Editing a Minibinder Against a PIN Domain Protein

The target is a PIN domain-containing protein from Bacteroidota, possibly one domain of a longer chain.

Target sequence: MNYLLDTHYLLWTIADTKKISKKTKDIITNSENTIIISSISFWVISGLAIEDIPQICTQMGFYIEPLSHTDSITYHHLKPDYHKDPFDKMLIWQALCNNYTLVTNDEKIKQYKALGLKIL

Starting minibinder, 90 residues: NMAYATPAERHYMRMIALAVEKKRAETDPKKRKEIDDEIVTQFRLLIRALKAAGNNPASVAAAKEFLREQYGKLQGKGEAAKEILAFINQ

Predicted starting complex, target first:
């Protein structure tokens, strides 16, 4: 299964695993699952001075999803606007375009299930 | 010997060591169980990191040496000690 972590879950996996539910811990720790981290999440956290996080992610065997030009130019098709944060909306769009299951606690993001978004 | 460990392996080794010391200092059985569950999670993430690096024999040996020390500090008690023991005996 292909799981895209939102930015909070990325940070929790690295620094604060007690905030992750047991079910989601079991998914993230299972090496049979592909864990995807978006480059957008690295941009969002860049102000935290934690510059080794991308290296840790790759050394964990997580897949780094770049922001492709195709996803960038087509992002405006994400309607209705249930969520206003453009970075979260880019994660949602990447998950839809790549058929990833998005791992998130955000209740506004859950409204995107109506568009076929898979959420854990 | 952490000299053979990747940055990801060293990161979770640090997290395990800190959580083991936190468990040793804790007296409340419920809190001790919660800390033990965290050690299990961090141990499993260490294993994921070892696998992602190809289970390099030197890295695995270094991880086992570190984990034997942590197992001793856990005094064989809890789910983390059980999983750690199973791994070091492979």
């Amino acid at each position: 299964m292909n799981y895209l972590l939102d930015t909070h879950y990325l940070l929790w996996t690295i620094a604060d695993t007690k905030k992750i539910s047991k079910k989601t811990k079991d998914i993230i720790t299972n090496s049979e699952n592909t864990i995807i981290i978006s480059s957008i999440s690295f941009w969002v956290i860049s102000g935290l001075a934690i510059e080794d996080i991308p290296q840790i992610c790759t050394q964990m065997g997580f897949y780094i999803e770049p922001l492709s030009h195709t996803d960038s130019i087509t992002y405006h098709h994400l309607k209705p606007d249930y969520h206003k944060d453009p970075f979260d909306k880019m994660l949602i769009w990447q998950a839809l375009c790549n058929n990833y299951t998005l791992v998130t606690n955000d209740e506004k993001i859950k409204q995107y299930k109506a568009l076929g978004l898979k959420i854990l | 010997n952490m000299a053979y460990a990747t940055p990801a392996e060293r990161h979770y080794m640090r997290m395990i060591a800190l959580a083991v010391e936190k468990k040793r200092a804790e007296t409340d059985p419920k809190k001790r169980k919660e800390i033990d569950d965290e050690i299990v999670t961090q141990f499993r993430l260490l294993i994921r990191a070892l696998k992602a690096a190809g289970n390099n024999p030197a890295s695995v040996a270094a991880a086992k040496e570190f984990l034997r020390e942590q197992y001793g500090k856990l005094q064989g008690k809890g789910e983390a000690a059980k999983e750690i023991l199973a791994f070091i005996n492979q």

The site is largely helical. It includes the target's Thr13 to Lys18, a stretch from Lys25 through a loop at Asn30 to Asn33, and a helix bearing Ile56, Gln59 and Met60. The binder meets it with its first two helices. All structures and outcomes here are model predictions, and none comes from an experiment. Each mutant is compared with the parent, the best design up to that point.

1. What happens with Pro7Leu + Gln42Asn? The mutant is predicted to bind much more tightly and becomes the parent. Pro7 lay against the target's Gln55 and Gln59, whereas leucine touches Asp52, Gln55 and Ile56 and makes a backbone hydrogen bond to Gln59. Binder Gln42 only grazed target Thr17, but the shorter asparagine hydrogen-bonds to it. Either change could account for the gain.

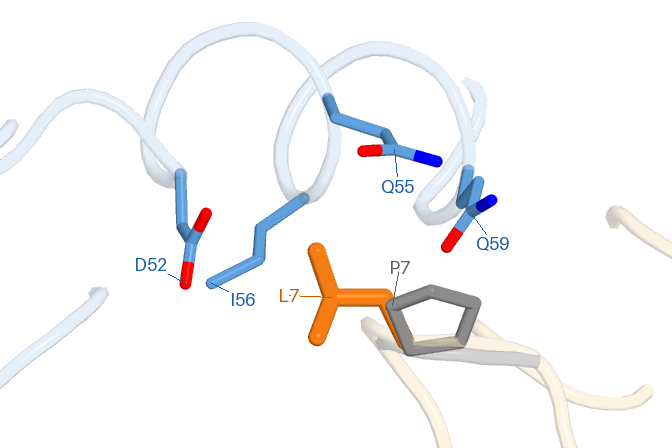
Pro7Leu beside target Asp52, Gln55, Ile56 and Gln59, with the old side chain gray, the new one orange and target residues blue. These views use one predicted model apiece and draw its polar contacts as dashes; the text follows the consensus of the predictions, so the two can differ.

2. How does Tyr12Ile + Ala52Ile fare? Predicted binding is far weaker, and no reliable complex emerges. In the parent, Tyr12 hydrogen-bonds to the backbone of target Thr13, and both edited residues rest on target Met60. Isoleucine cannot supply that bond and may crowd the space alanine occupies, though the two effects cannot be separated.

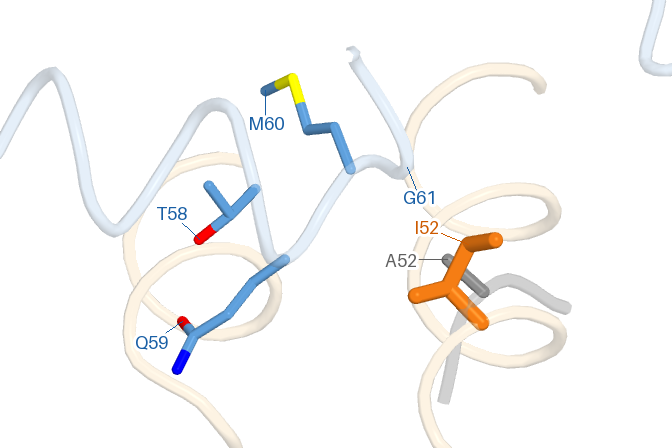
Ala52Ile near target Thr58, Gln59, Met60 and Gly61.

3. What about Tyr12Phe + Met15Leu + Arg44Asn + Ser59Ala? This mutant is predicted to bind more weakly. Phenylalanine still touches target Met60 but lacks the hydroxyl for bonding to Thr13. Leu15 gives up target Ala15 and only brushes Ile14, while Asn44 keeps target Thr29 but loses the salt bridge to Asp26. Binder position 59 stays clear of the target. The lost polar bonds, including binder Asn42's to target Thr17, plausibly contribute.

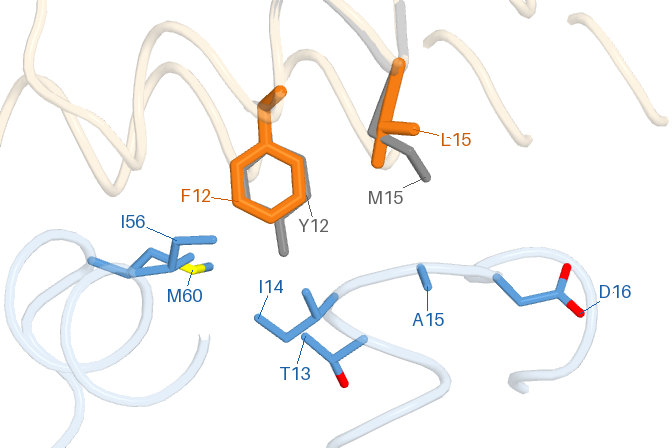
Tyr12Phe and Met15Leu with target Thr13 to Asp16, Ile56 and Met60.

4. Where does Lys22Ala + Arg32Lys + Ile47Lys + Lys77Glu lead? The design is expected to bind more weakly. Binder Lys22 sat near the like-charged target Lys18, so removing it might seem helpful, and the other three positions make no lasting contact. Elsewhere, binder Glu38 gains polar bonds, while Met15 leaves target Ala15 and Arg48 loses its bond to the target's Ile28 backbone. These mixed shifts offer no clear explanation.

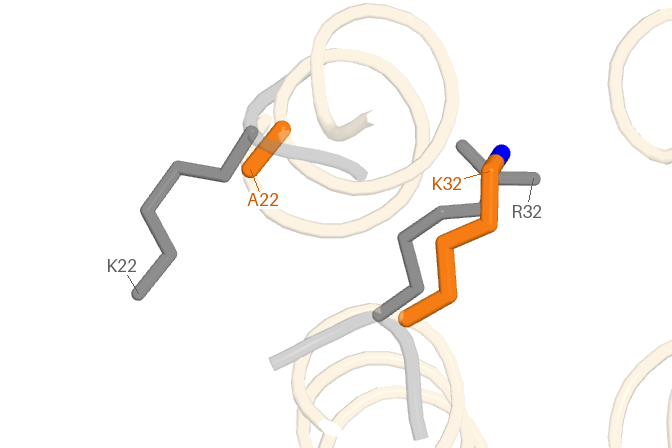
Lys22Ala and Arg32Lys, with no target residue near enough to draw.

5. What does Ala8Val + Met15Arg do? The mutant is predicted to bind far more weakly, with no dependable placement on the target. Binder Ala8 nestles among target Ile56, Gln59 and Met60, where branched valine may not fit. Arginine also brings a charge where Met15 touched the nonpolar target Ala15, so either edit could be responsible.

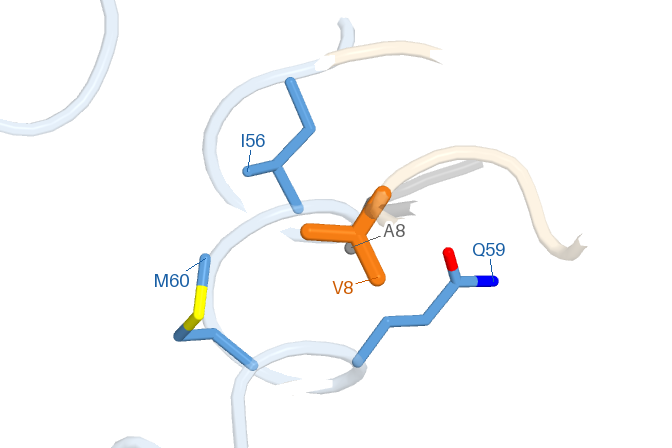
Ala8Val among target Ile56, Gln59 and Met60.

6. And Ala8Tyr + Thr41Trp + Arg44Gln + Arg48Trp? Computed binding is much weaker, and the binder's position becomes uncertain. Large rings replace Ala8 and Thr41, the latter lying against target Thr17 and Lys25. Glutamine cannot keep Arg44's salt bridge, and tryptophan is ill suited to copy Arg48's hydrogen bonds to the backbone of target Ile28, Asn30 and Asn33. Crowding and lost bonds may both matter.

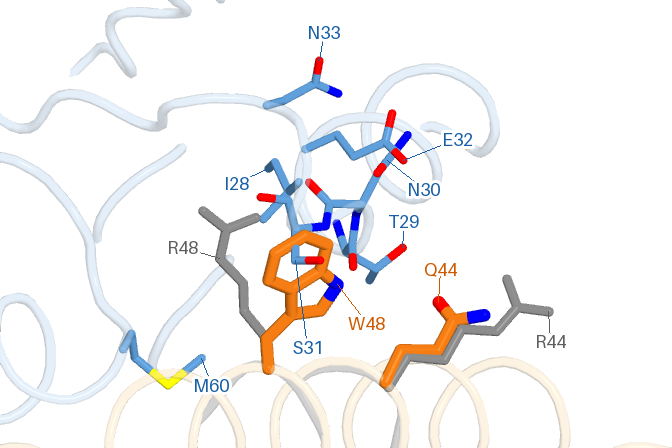
Arg48Trp and Arg44Gln laid onto the parent's pose, beside target Ile28 to Asn33 and Met60.

7. What comes of Leu18Arg alone? It is predicted to bind more tightly, and the edit is carried forward. Neither side chain at this spot on the binder's first helix touches the target consistently, so the contacts do not explain the gain.

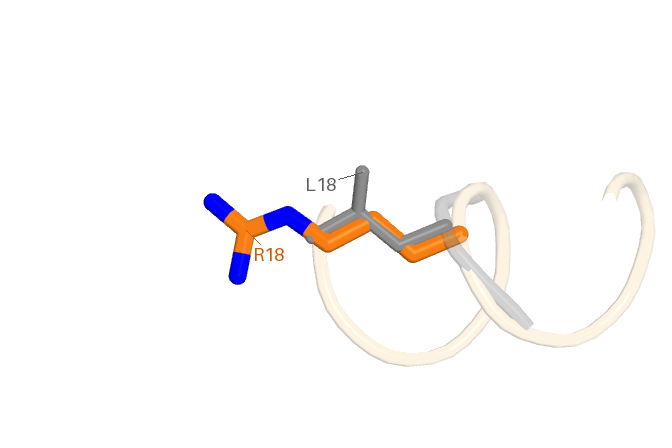
Leu18Arg, with no target residue within drawing range.

8. What is the effect of Ala8Met? The mutant is predicted to bind much more weakly and yields no trustworthy complex. Here the edit stands alone. Methionine is nonpolar and flexible, so the likely problem is size: target Ile56, Gln59 and Met60 seem to leave room for little beyond a methyl group. That fits the valine and tyrosine mutants too.

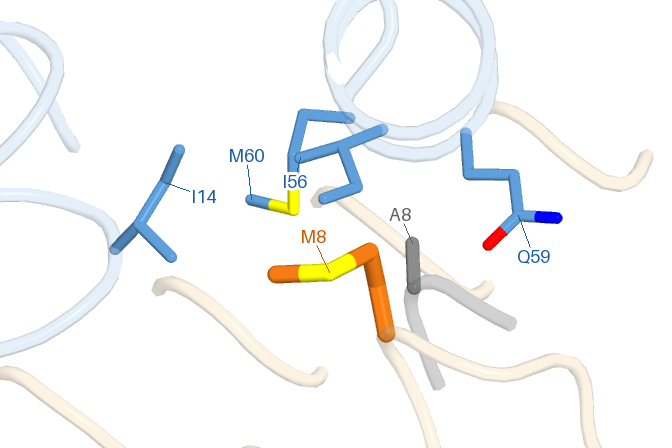
Ala8Met with target Ile14, Ile56, Gln59 and Met60.

9. How about Ala8Gln + Tyr12Arg? Predicted binding is far weaker, again without a reliable pose. Glutamine enlarges binder position 8, and arginine puts a charge where the Tyr12 ring rested on target Met60. Crowding at position 8 could suffice, so this says little about arginine itself.

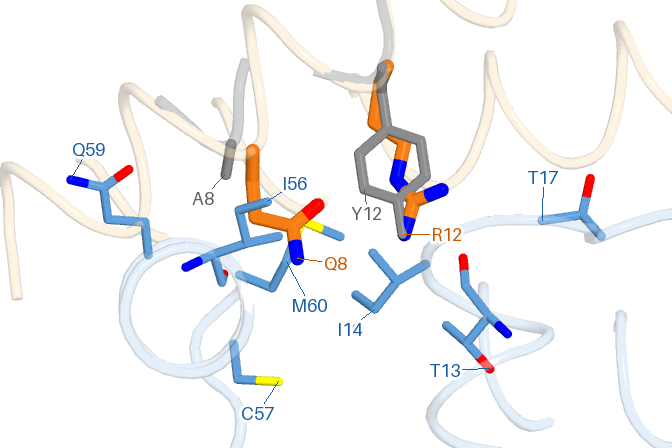
Ala8Gln and Tyr12Arg laid onto the parent's pose, near target Thr13, Ile14, Ile56 and Met60.

10. What follows from Leu7Pro + Asn42Gln, which restores two starting residues? The mutant is predicted to bind more weakly. Proline touches only target Gln59, giving up Asp52, Gln55, Ile56 and the backbone bond, while glutamine loses the hydrogen bond to target Thr17. Binder Glu38 picks up bonds to target Thr17 and Lys18, apparently without compensating. This supports Leu7 and Asn42 as a pair.

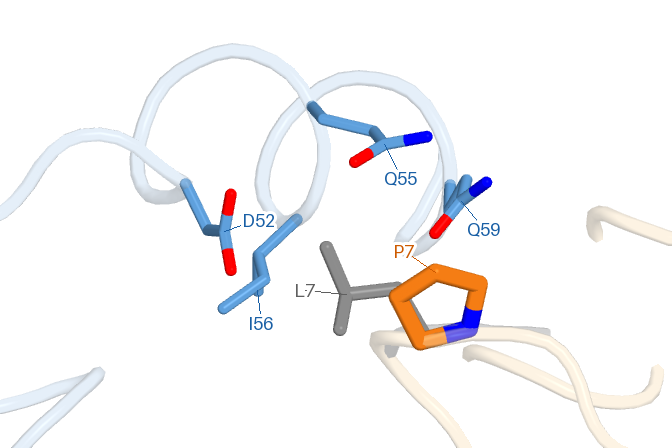
Leu7Pro beside target Asp52, Gln55, Ile56 and Gln59.

11. Does Ala58Lys matter? Predicted binding is essentially unchanged, and the parent stays. This position on the binder's third helix makes no lasting target contact with either residue, which is consistent with its tolerance of a charge.

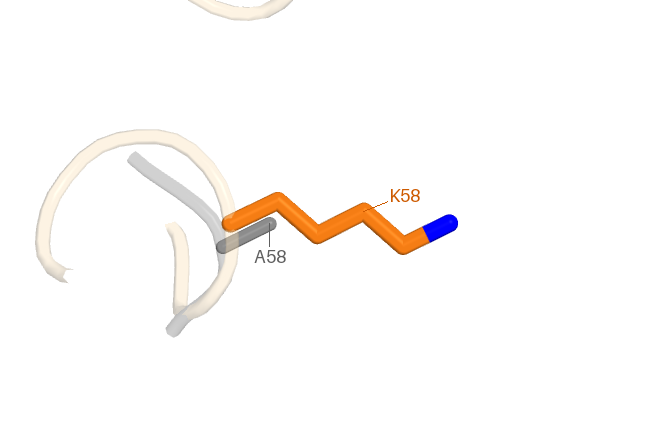
Ala58Lys, with no target residue close enough to show.

12. What does Tyr4Asp + Arg14Glu + Lys33Ala + Glu38Asp bring? The mutant is predicted to bind more tightly, and all four edits enter the parent. Binder Glu38 simply leaned on target Lys18, whereas the shorter aspartate also hydrogen-bonds to that residue's backbone and to Thr17. The other three positions stay out of contact but make the binder more negative, which might suit the site's lysines. No edit is isolated, so the credit remains undivided.

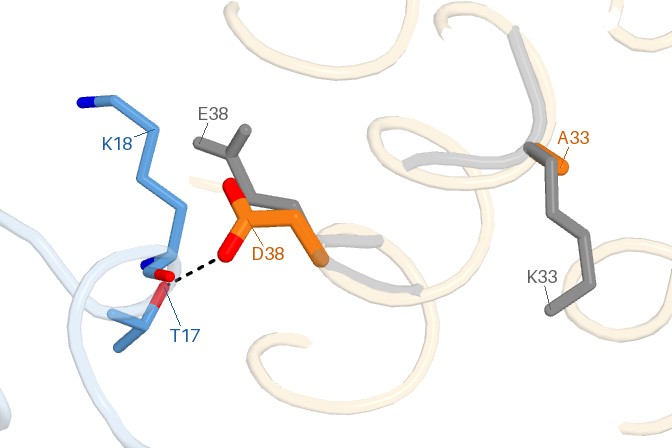
Glu38Asp and Lys33Ala, with target Thr17 and Lys18.

13. What happens with Glu65Asp + Glu79Gln? The design is expected to bind about as well as the parent, which is retained. These conservative edits lie on the binder's third and fourth helices and have no sustained target contact before or after.

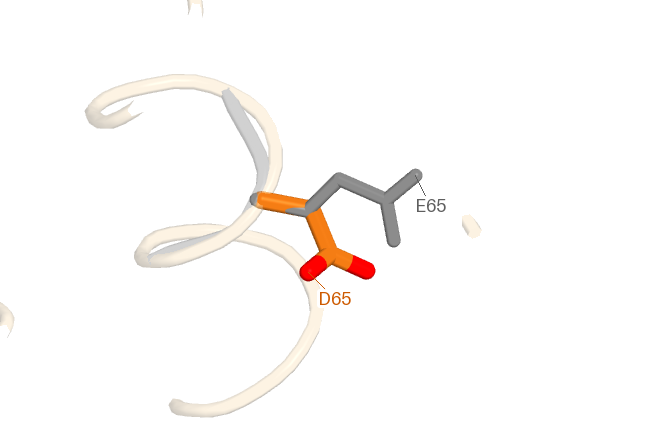
Glu65Asp, with no target residue near enough to draw.

14. How does Ile47Lys + Asn56Asp turn out? It is predicted to bind more tightly and becomes the parent. Neither position holds a target contact, though neighbouring binder Arg48 now touches target Ser31 and releases the Ile28 backbone. Any benefit is probably indirect. Ile47Lys also appeared in mutant 4, with different companions and the opposite result, so it cannot be credited alone.

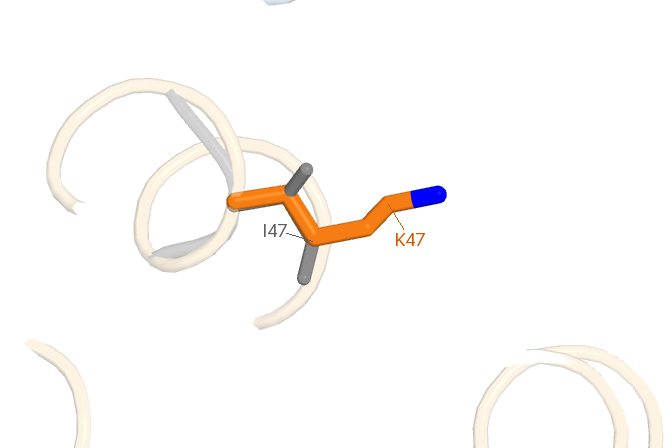
Ile47Lys, with no target residue within drawing range.

15. What about His11Tyr? The mutant is predicted to bind far more weakly. Like histidine, tyrosine hydrogen-bonds to the backbone of target Ile14 and lies against Ile14 and Ile56. Around it, however, binder Ala8 loses target Met60, Met15 loses target Ala15, and Asp38 loses its bond to the target's Lys18 backbone. Binder Arg44 also comes near the like-charged target Lys22. The larger side chain probably nudges the whole binder out of place.

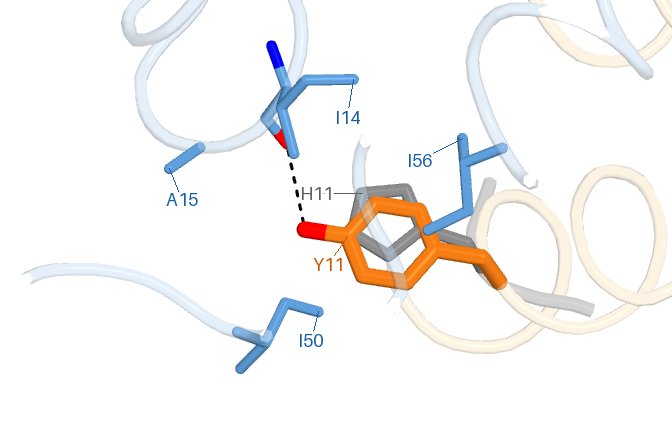
His11Tyr with target Ile14, Ala15, Ile50 and Ile56.

16. Where does Thr6Pro + Asp38Asn + Leu45Tyr + Lys51Asn lead? Computed binding is much weaker. Position 6 only grazes target Gln59 either way. Tyr45 adds target Thr17 and Ile28 to leucine's contacts with Thr13, Thr29 and Met60, but Asn38 keeps only target Thr17, and Asn51 loses lysine's hydrogen bond to target Ser31 and salt bridge to Glu32. Binder Asp37 also loses its salt bridge to target Lys25. Broader packing apparently fails to offset these losses, and the tyrosine may itself cause crowding.

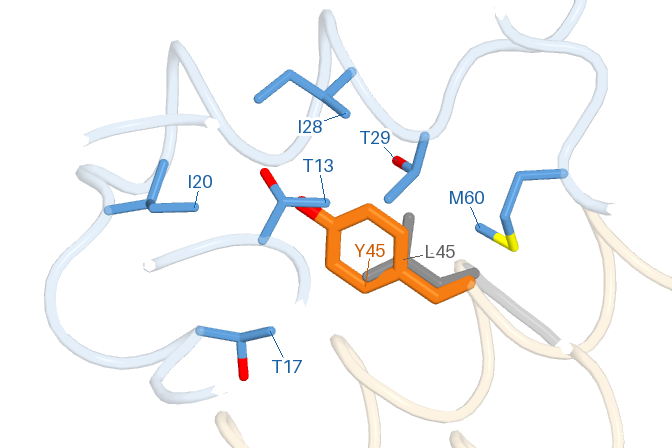
Leu45Tyr among target Thr13, Thr17, Ile20, Ile28, Thr29 and Met60.

17. What does Asn42Val + Arg44Ile + Arg48Glu + Ala49Ser do? The mutant is predicted to bind much more weakly, and no convincing complex forms. Valine cannot keep the hydrogen bond to target Thr17, nor isoleucine the salt bridge to Asp26. Glutamate cannot donate Arg48's bonds to the target's Asn30 and Asn33 backbone, and serine adds polarity against target Met60. Any of these could contribute.

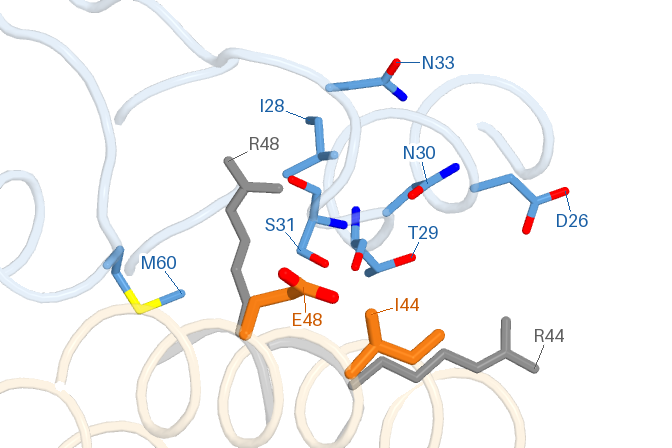
Arg48Glu and Arg44Ile laid onto the parent's pose, near target Asp26, Ile28 to Ser31, Asn33 and Met60.

The best design is mutant 14, which is predicted to bind far more tightly than the start and has a confidently modelled interface. It carries Tyr4Asp + Pro7Leu + Arg14Glu + Leu18Arg + Lys33Ala + Glu38Asp + Gln42Asn + Ile47Lys + Asn56Asp.

Final sequence: NMADATLAERHYMEMIARAVEKKRAETDPKKRAEIDDDIVTNFRLLKRALKAAGNDPASVAAAKEFLREQYGKLQGKGEAAKEILAFINQ

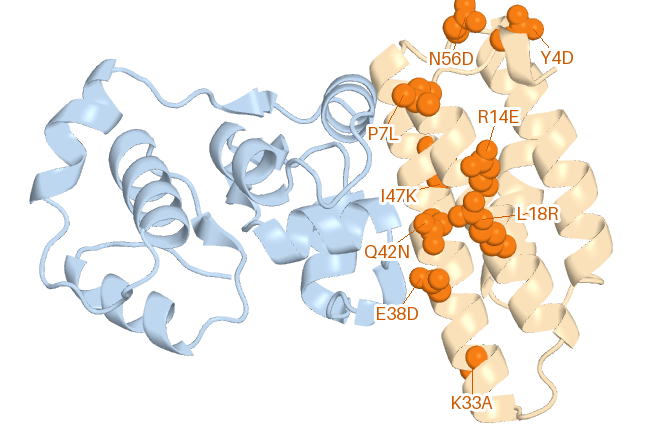
The final complex, with the target pale blue, the binder pale orange and side chains that differ from the start as orange spheres.

What does this target want from a binder? The predictions favor a close fit around its Ile14, Ile56 and Met60. On the binder's first helix, single edits argue most clearly for tiny Ala8 and compact His11. Combined edits support leucine at 7, a hydroxyl-bearing ring at 12 and methionine at 15. On the second helix, Leu45, Ala49 and Ala52 provide nonpolar cover for target Met60.

Around that patch, the predictions favor polar groups of suitable length: short Asp38 and Asn42 at target Thr17, and long Arg48 donating hydrogen bonds to the target's loop backbone. Binder Asp37, Arg44 and Lys51 pair with the opposite charges of target Lys25, Asp26 and Glu32, although none is tested alone. Arg18 is also favored, for reasons the contacts do not reveal. The predictions argue against enlarging positions 8 and 11, stripping away the surrounding hydrogen bonds and salt bridges, and adding bulk merely to touch more of the target.